The binder, a nanobody, covers a mostly helical surface of a bacterial restriction system protein with an Mrr-like N-terminal domain, reaching across nonpolar and polar side chains to the flanking loops. All structures and outcomes here come from modelling and remain untested predictions.

Target: MAMPDFQAVMLPLLTLVSDGKEYRFRDVVETLAQHFELSEEERLELLPSGKAPEFANRVGWATTHLSKARLIERPRRGYLRITERGLSLPGKDRSS

Starting nanobody: QVQLVESGGGLVQAGGSLRLSCAASGRTIFLVYMGWFRQAPGKEREIVGAINLFTGKTYYADSVRGRVTISRDYAQNTVYLQMNSLKPEDTAVYYCAAGTSLDPKAMTRIDAYDYWGQGTQVTVSS

This is the structural model for those sequences.
Amino acid sequence: MAMPDFQAVMLPLLTLVSDGKEYRFRDVVETLAQHFELSEEERLELLPSGKAPEFANRVGWATTHLSKARLIERPRRGYLRITERGLSLPGKDRSS
Amino acid sequence: QVQLVESGGGLVQAGGSLRLSCAASGRTIFLVYMGWFRQAPGKEREIVGAINLFTGKTYYADSVRGRVTISRDYAQNTVYLQMNSLKPEDTAVYYCAAGTSLDPKAMTRIDAYDYWGQGTQVTVSS
Repeated sequence: MAMPDFQAVMLPLLTLVSDGKEYRFRDVVETLAQHFELSEEERLELLPSGKAPEFANRVGWATTHLSKARLIERPRRGYLRITERGLSLPGKDRSS
Repeated sequence: QVQLVESGGGLVQAGGSLRLSCAASGRTIFLVYMGWFRQAPGKEREIVGAINLFTGKTYYADSVRGRVTISRDYAQNTVYLQMNSLKPEDTAVYYCAAGTSLDPKAMTRIDAYDYWGQGTQVTVSS
């Protein structure tokens, strides 16, 4: 499966929101799906439960981890924004 | 702020090989792709190839198809350009560049690159 796991989504997600603007979660999912060049099959793939698309769920996990680390915040329901802490992260010299 | 430093340029005979390196430093966490460009005297700067740092996908210009390979060292924030079967037409200043757009086609467009190195000269003699 070429679909990235949630850990692989975390840095691209931070990069997407690194201009400091607010982003709707659905738009983040779509932009990241385009970034990873997901096929139509991958975009339509559902969780085993059938409740939601698999990729959107992985973006949700990435969002949760970044929020727990205080790197992003939810200024309102369904929206994401990078925090000052997220903007101040030092560059990673060797492991990006 | 990101700094890019190229190395590995020099004089080489036609048919030879050369490996260029580009080391990225500073706020590299948000770099999405790195690319190699070249500019021969009197010509416009043109893409040689690029690599997406998150996905590993590569792009190569038709003019170098089959003769170059871009690879990366994740631990060093370093990207390499391996050039083989060099021709006098490959003589140019080679530039490393980097950008932050998540559009997968951005790495093929020069206007999507925000950070540039100083360049390294490659001279291919006949």

Numbering is sequential along each chain and follows no antibody scheme. Each trial makes swaps in the binder and is compared with the parent, the best design up to that point.

## Trial 1

Arg27Leu + Phe30Tyr is predicted to be strongly deleterious. In the parent's CDR1, Arg27 hydrogen-bonds to the target backbone at Leu87 and Leu89, while Phe30 rests on target Leu14, Thr15 and Ser18. The variant has no reliable pose. Leucine cannot make side-chain hydrogen bonds, and tyrosine's hydroxyl may crowd the ring's site.

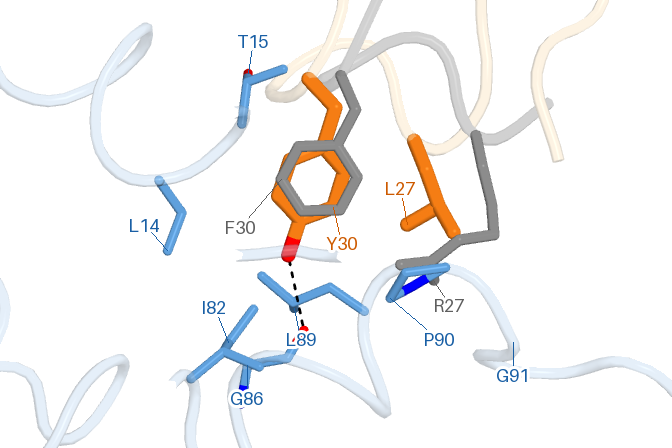
Arg27Leu + Phe30Tyr near target Leu14, Thr15 and Leu89, with old side chains gray, new ones orange and target residues blue. The close-ups each come from a single predicted structure, whose polar contacts are dashed; the text counts only contacts that most of the models share.

## Trial 2

Thr55Glu + Lys57Arg is expected to hurt badly. In CDR2, Thr55 lies against target Phe36 and Lys57 forms a salt bridge with target Glu37; after the swaps, the binder cannot be placed with confidence. Arginine preserves the positive charge, so the likelier cause is a new acid beside an aromatic ring and near Glu37.

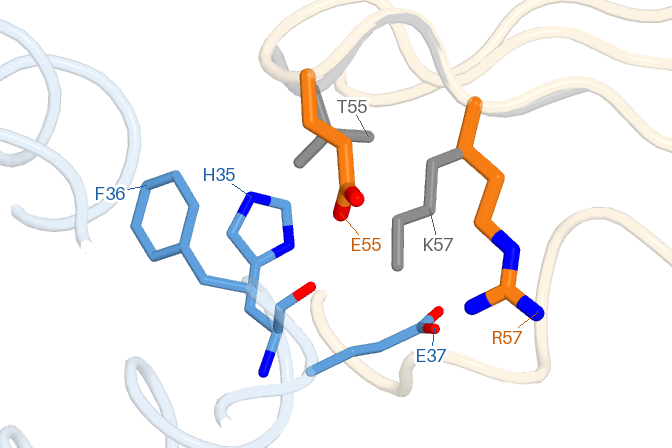
Thr55Glu + Lys57Arg, overlaid on the parent's pose, beside target Phe36 and Glu37.

## Trial 3

Phe30Ile + Leu102Thr underperforms severely in silico and yields no dependable pose. It removes the ring from target Leu14, Thr15 and Ser18, and shortens the CDR3 leucine that sits against target Leu16 and His35. Both replacements are smaller and beta-branched, and either could leave a gap.

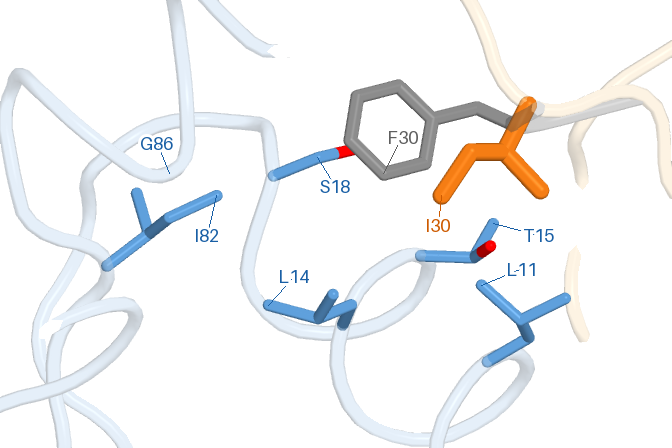
Phe30Ile, overlaid on the parent's pose, near target Leu14, Thr15 and Ser18.

## Trial 4

Thr100Arg + Ser101Asn is predicted to be beneficial. In CDR3, Thr100 only grazes target Thr15, whereas the longer Arg100 hydrogen-bonds to target Ser18. Neither serine nor asparagine at 101 makes a lasting target contact. The new bond plausibly explains the gain, although the swaps are not tested separately. Both enter the parent.

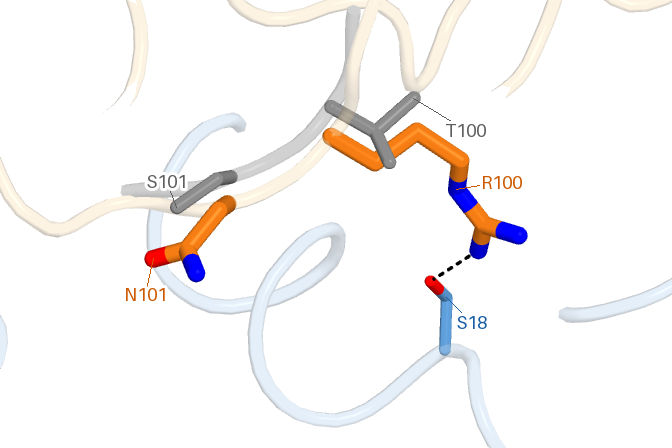
Thr100Arg + Ser101Asn with target Ser18.

## Trial 5

Phe54Val + Pro104Thr is expected to hurt substantially, and its pose is unresolved. The parent's CDR2 Phe54 spans target Leu11, Pro12, Thr15 and His35, and its CDR3 Pro104 meets target Gln34 and Glu37. Valine is probably too short to replace the ring, and losing proline may loosen CDR3.

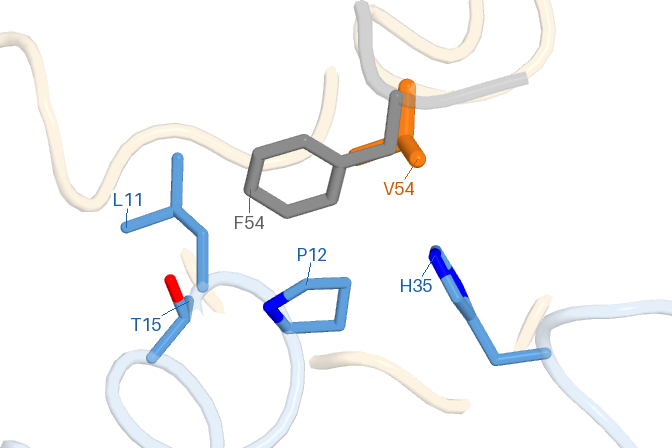
Phe54Val among target Leu11, Pro12, Thr15 and His35.

## Trial 6

Phe30Trp + Phe54Tyr is predicted to be highly deleterious. The original rings lie on opposite sides of target Thr15, toward Leu14 and Pro12 respectively, and enlarging both leaves no credible pose. Aromatic character alone appears insufficient, perhaps because at least one site has little spare room.

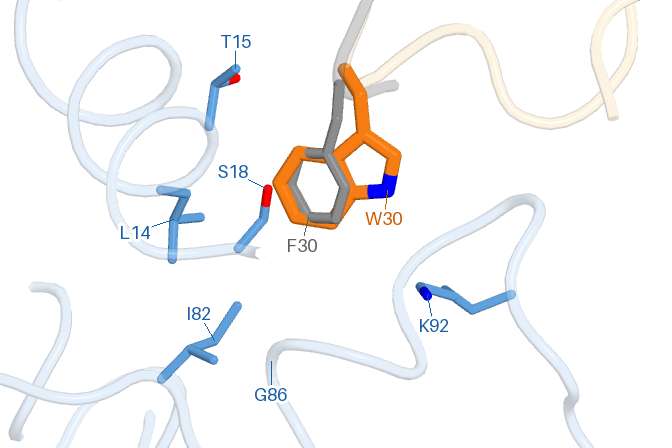
Phe30Trp near target Leu14, Thr15 and Ser18.

## Trial 7

Phe30Leu + Lys57Arg underperforms by a wide margin in silico, with no settled pose. Leucine is nonpolar but may not reproduce the flat surface Phe30 presents to target Leu14, Thr15 and Ser18. Arginine could in principle keep the salt bridge to target Glu37, but the two effects cannot be separated.

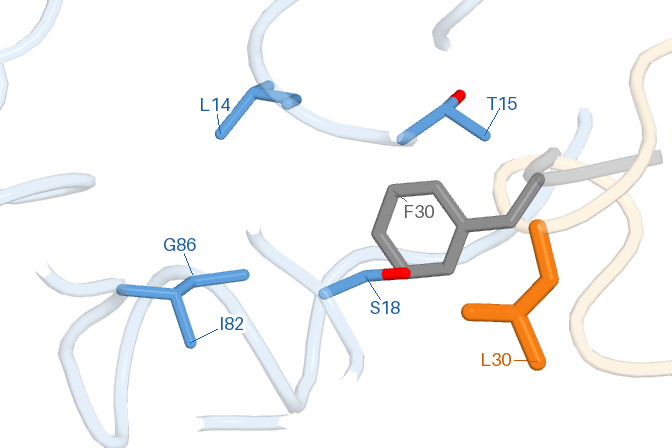
Phe30Leu near target Leu14, Thr15 and Ser18.

## Trial 8

Phe54His + Lys105Arg is expected to help. His54 gives up phenylalanine's contact with target Leu11, stays against Pro12, Thr15 and His35, and adds a hydrogen bond to His35. Binder Leu102 also gains contact with target Thr15, while CDR3 position 105 has no persistent partner before or after. A compact ring able to hydrogen-bond seems to suit this partly polar site. Both swaps carry forward.

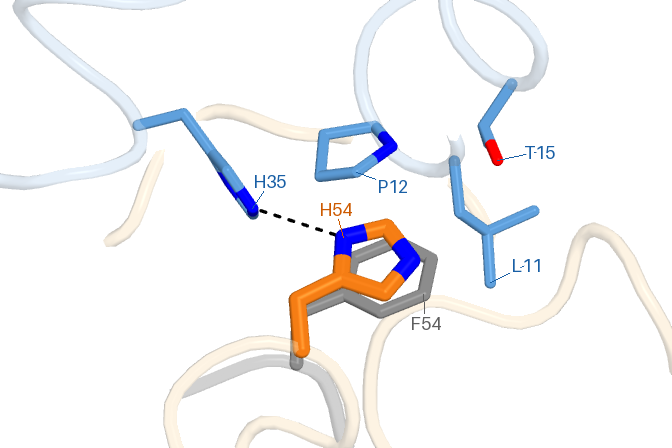
Phe54His among target Leu11, Pro12, Thr15 and His35.

## Trial 9

Gly26Val + Phe30Ile is predicted to be deleterious. Ile30 only brushes target Thr15 and Ser18 and loses Leu14; CDR1 position 26 stays clear of the target. Binder Ile29 shifts from target Leu89 to Leu14, and its backbone hydrogen-bonds to target Thr15, as does the binder's His54. However, binder Arg100 loses its bond to target Ser18, and Leu102 leaves target Pro12. The rearrangement apparently fails to make up for the missing ring.

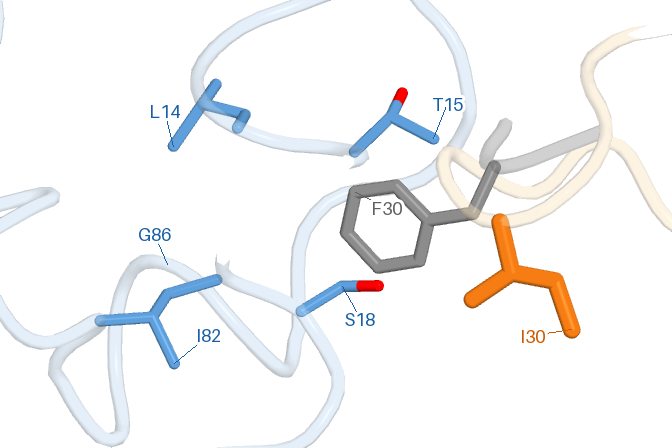
Phe30Ile near target Leu14, Thr15 and Ser18.

## Trial 10

Arg27Phe + Leu102Asp is expected to hurt severely, and no trustworthy pose emerges. Arg27 has no stable contact in this parent, but Leu102 nestles among target Pro12, Thr15, Leu16 and His35, with a backbone hydrogen bond to His35. Burying a carboxylate there is the more likely problem.

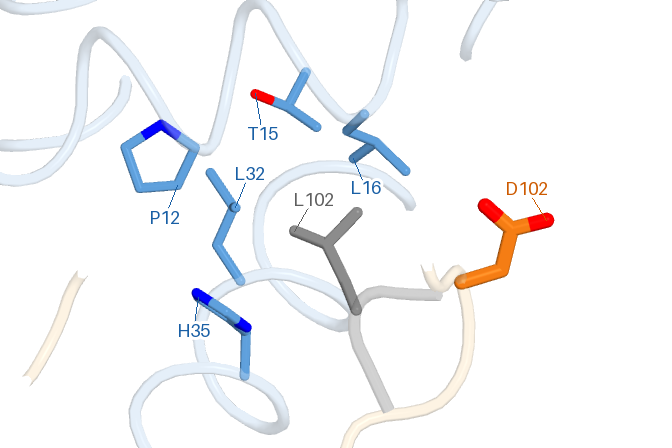
Leu102Asp, overlaid on the parent's pose, among target Pro12, Thr15, Leu16 and His35.

## Trial 11

Asn52Ser + His54Phe underperforms in silico. Restoring phenylalanine recovers target Leu11 but forfeits the hydrogen bond to target His35, and binder Leu102 loses target Pro12 and Thr15. Ser52 in CDR2 also lacks asparagine's faint contact with His35. The result is consistent with histidine fitting better at 54, though Asn52Ser may contribute.

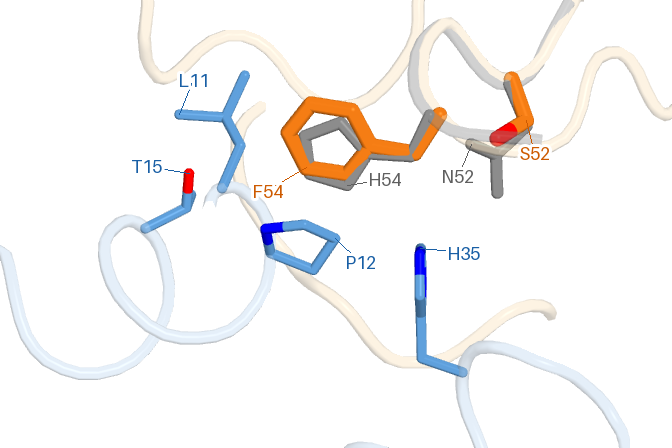
Asn52Ser + His54Phe near target Leu11, Pro12, Thr15 and His35.

## Trial 12

Phe30Arg + Thr55Asp is predicted to be very deleterious and leaves the pose undetermined. Phe30 covers target Leu14, Thr15 and Ser18, and Thr55 touches target Met1 and Phe36. Both swaps put charge against largely nonpolar surface, where shedding water is probably costly.

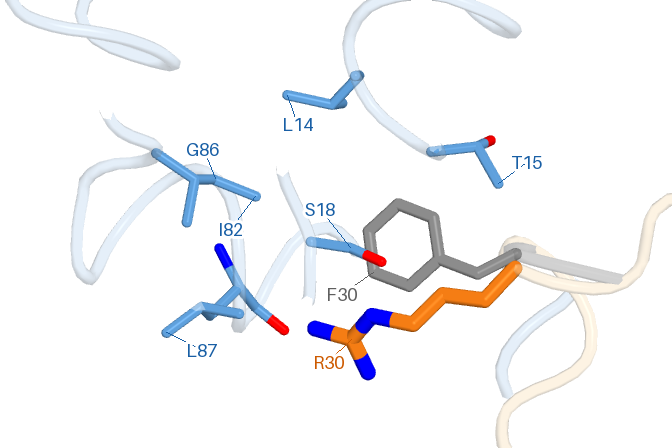
Phe30Arg, overlaid on the parent's pose, near target Leu14, Thr15 and Ser18.

## Trial 13

Gly26Arg + Thr55Leu is expected to hurt greatly. Arg26 makes only glancing contact with target Asp93, and Leu55 keeps target Phe36 but loses Met1. Binder Pro104 gains target His35, while Leu102 loses target Thr15. These modest changes hardly explain so large a loss; leucine's bulk or the removal of a flexible glycine may matter.

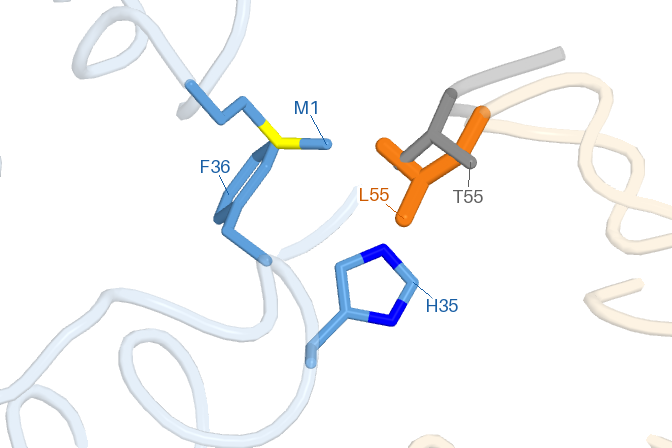
Thr55Leu beside target Met1, His35 and Phe36.

## Trial 14

Tyr33His + Lys57Arg outperforms the parent in silico. Arg57 retains lysine's packing and salt bridge with target Glu37 and adds a hydrogen bond to the backbone of target Phe36, a reach that suits its broad guanidinium group. CDR1 position 33 makes no steady target contact either way, and binder Leu102 loses target Pro12 and Thr15. The losses in trials 2 and 7 may therefore reflect the accompanying swaps, though His33 could also contribute here. This variant becomes the parent.

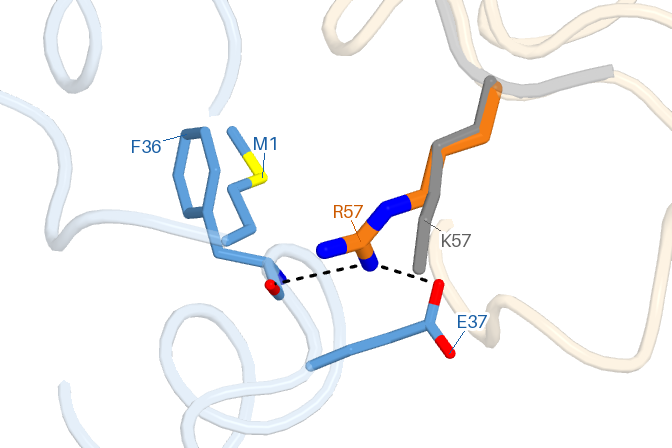
Lys57Arg beside target Met1, Phe36 and Glu37.

## Trial 15

Ile29Pro + Arg100Thr is predicted to be markedly deleterious. Ile29 lies against target Leu11 and Leu89, whereas Pro29 moves to target Pro90 and Gly91. Thr100 merely skims target Thr15, giving up the bond to Ser18, and binder His54 also loses Thr15. Both the nonpolar and the polar losses probably count.

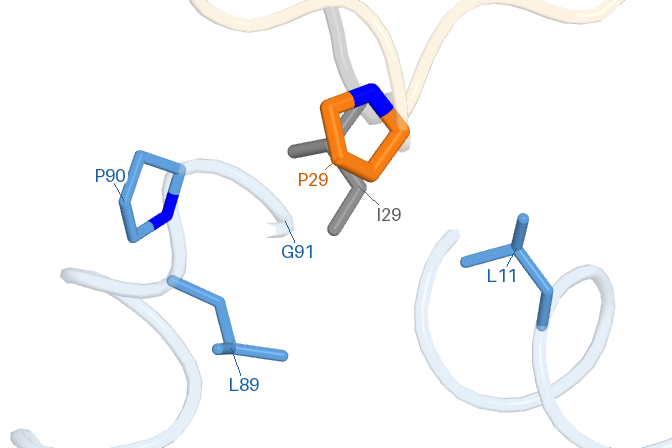
Ile29Pro with target Leu11, Leu89, Pro90 and Gly91.

## Trial 16

Arg27Gln + Leu102Val underperforms sharply in silico. Like Arg27 in this parent, Gln27 hydrogen-bonds to the target backbone at Leu87 and Leu89. Val102 keeps target Leu16 and His35, including the backbone hydrogen bond. The contacts thus leave the loss unexplained, although valine may fill the site less well and glutamine lacks arginine's charge.

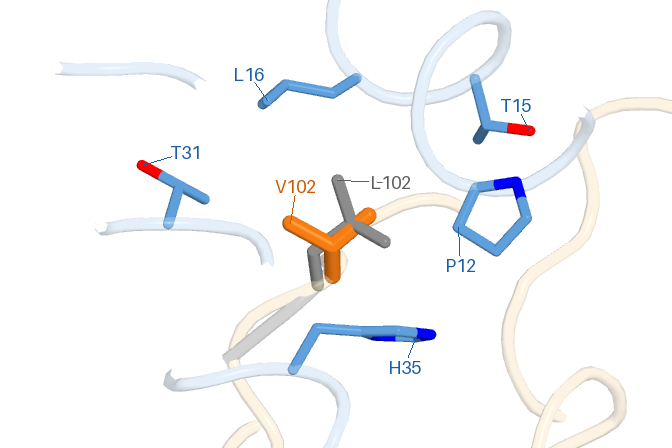
Leu102Val near target Pro12, Thr15, Leu16 and His35.

## Trial 17

Ile29Pro + His54Phe is expected to hurt heavily. Proline again trades target Leu11 and Leu89 for Pro90 and Gly91. Phe54 picks up target Leu11 but loses Thr15 and the hydrogen bond to His35. A second large loss with Pro29 suggests that isoleucine matters, though neither trial isolates it.

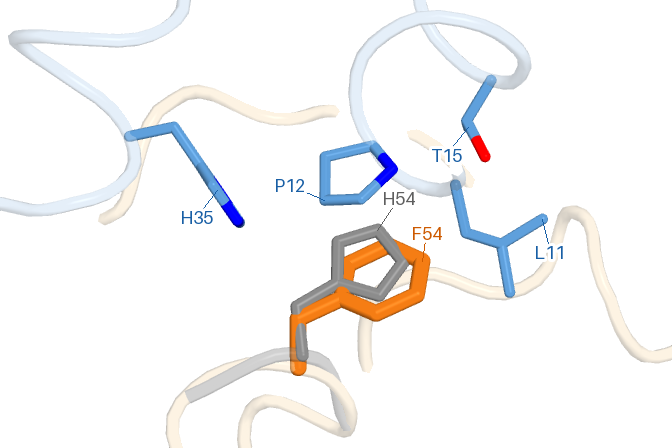
His54Phe among target Leu11, Pro12, Thr15 and His35.

## Trial 18

Gly26Leu + Arg57Gln is predicted to be strongly deleterious. Neutral Gln57 keeps none of arginine's contacts with target Phe36 and Glu37, and Leu26 loses glycine's light touch on target Gly91. Binder Arg27 drops its bond to the target Leu87 backbone, while His54 gains target Leu11. The lost salt bridge and a disturbed CDR1 may both contribute.

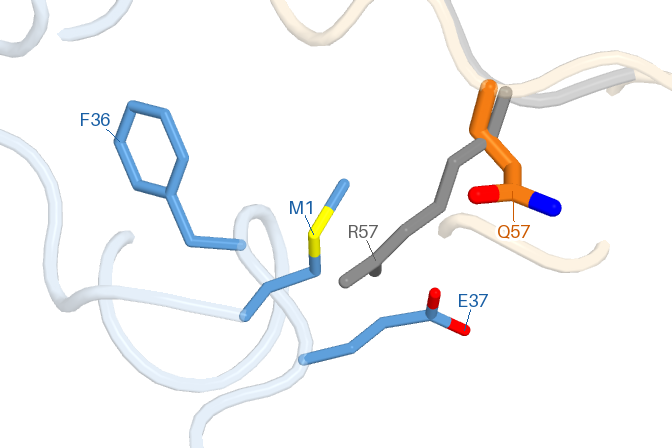
Arg57Gln near target Met1, Phe36 and Glu37.

## Trial 19

Arg57Ser + Arg105Glu underperforms in silico. Short, uncharged Ser57 no longer engages target Phe36 or Glu37, and Glu105 lacks arginine's marginal contact with target Gln34. Binder His54 also loses target Thr15. As with glutamine, the result suggests that position 57 benefits from a long cation.

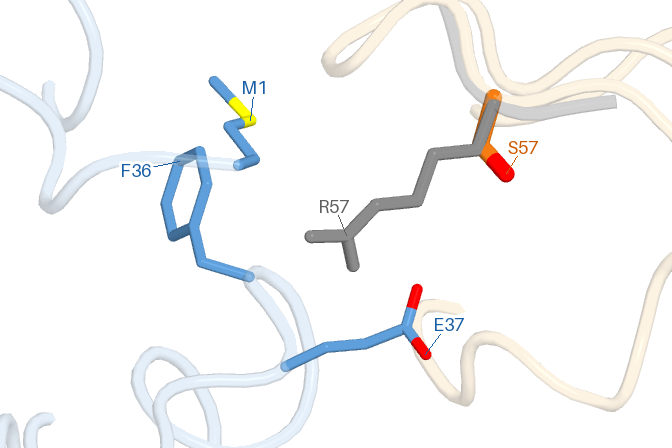
Arg57Ser near target Met1, Phe36 and Glu37.

## Final design

The best design is that of trial 14, carrying Tyr33His + Phe54His + Lys57Arg + Thr100Arg + Ser101Asn + Lys105Arg. It far outperforms the starting nanobody in silico, and its interface is modelled with confidence.

Final nanobody: QVQLVESGGGLVQAGGSLRLSCAASGRTIFLVHMGWFRQAPGKEREIVGAINLHTGRTYYADSVRGRVTISRDYAQNTVYLQMNSLKPEDTAVYYCAAGRNLDPRAMTRIDAYDYWGQGTQVTVSS

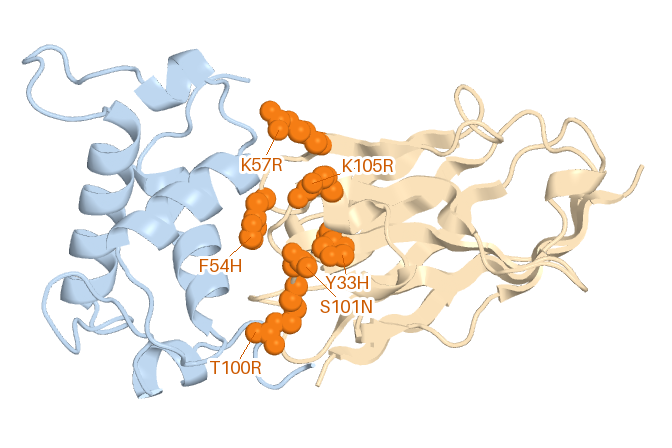
The final complex, with the target pale blue, the binder pale orange and side chains that differ from the start as orange spheres.

## What the predictions favor

The predictions favor closely fitted nonpolar side chains at the center of the binder's interface: Ile29 against target Leu11 and Leu89, Phe30 over target Leu14, Thr15 and Ser18, and Leu102 against target Leu16 and His35. Position 54 prefers a compact, hydrogen-bonding histidine beside target His35. Small, uncharged Thr55 suits target Met1 and Phe36, and Pro104 rests on target Gln34 and Glu37.

Around this core, the models favor long, basic hydrogen-bond donors: Arg27 to the target backbone at Leu87 and Leu89, Arg57 to target Glu37 and the Phe36 backbone, and Arg100 to target Ser18.

Changes to avoid include replacing Phe30 or Gly26, shortening Leu102, placing proline at 29, putting acids at 55 or 102, and removing the positive charge at 57. Because every trial pairs its swaps, these preferences for individual positions remain inferences.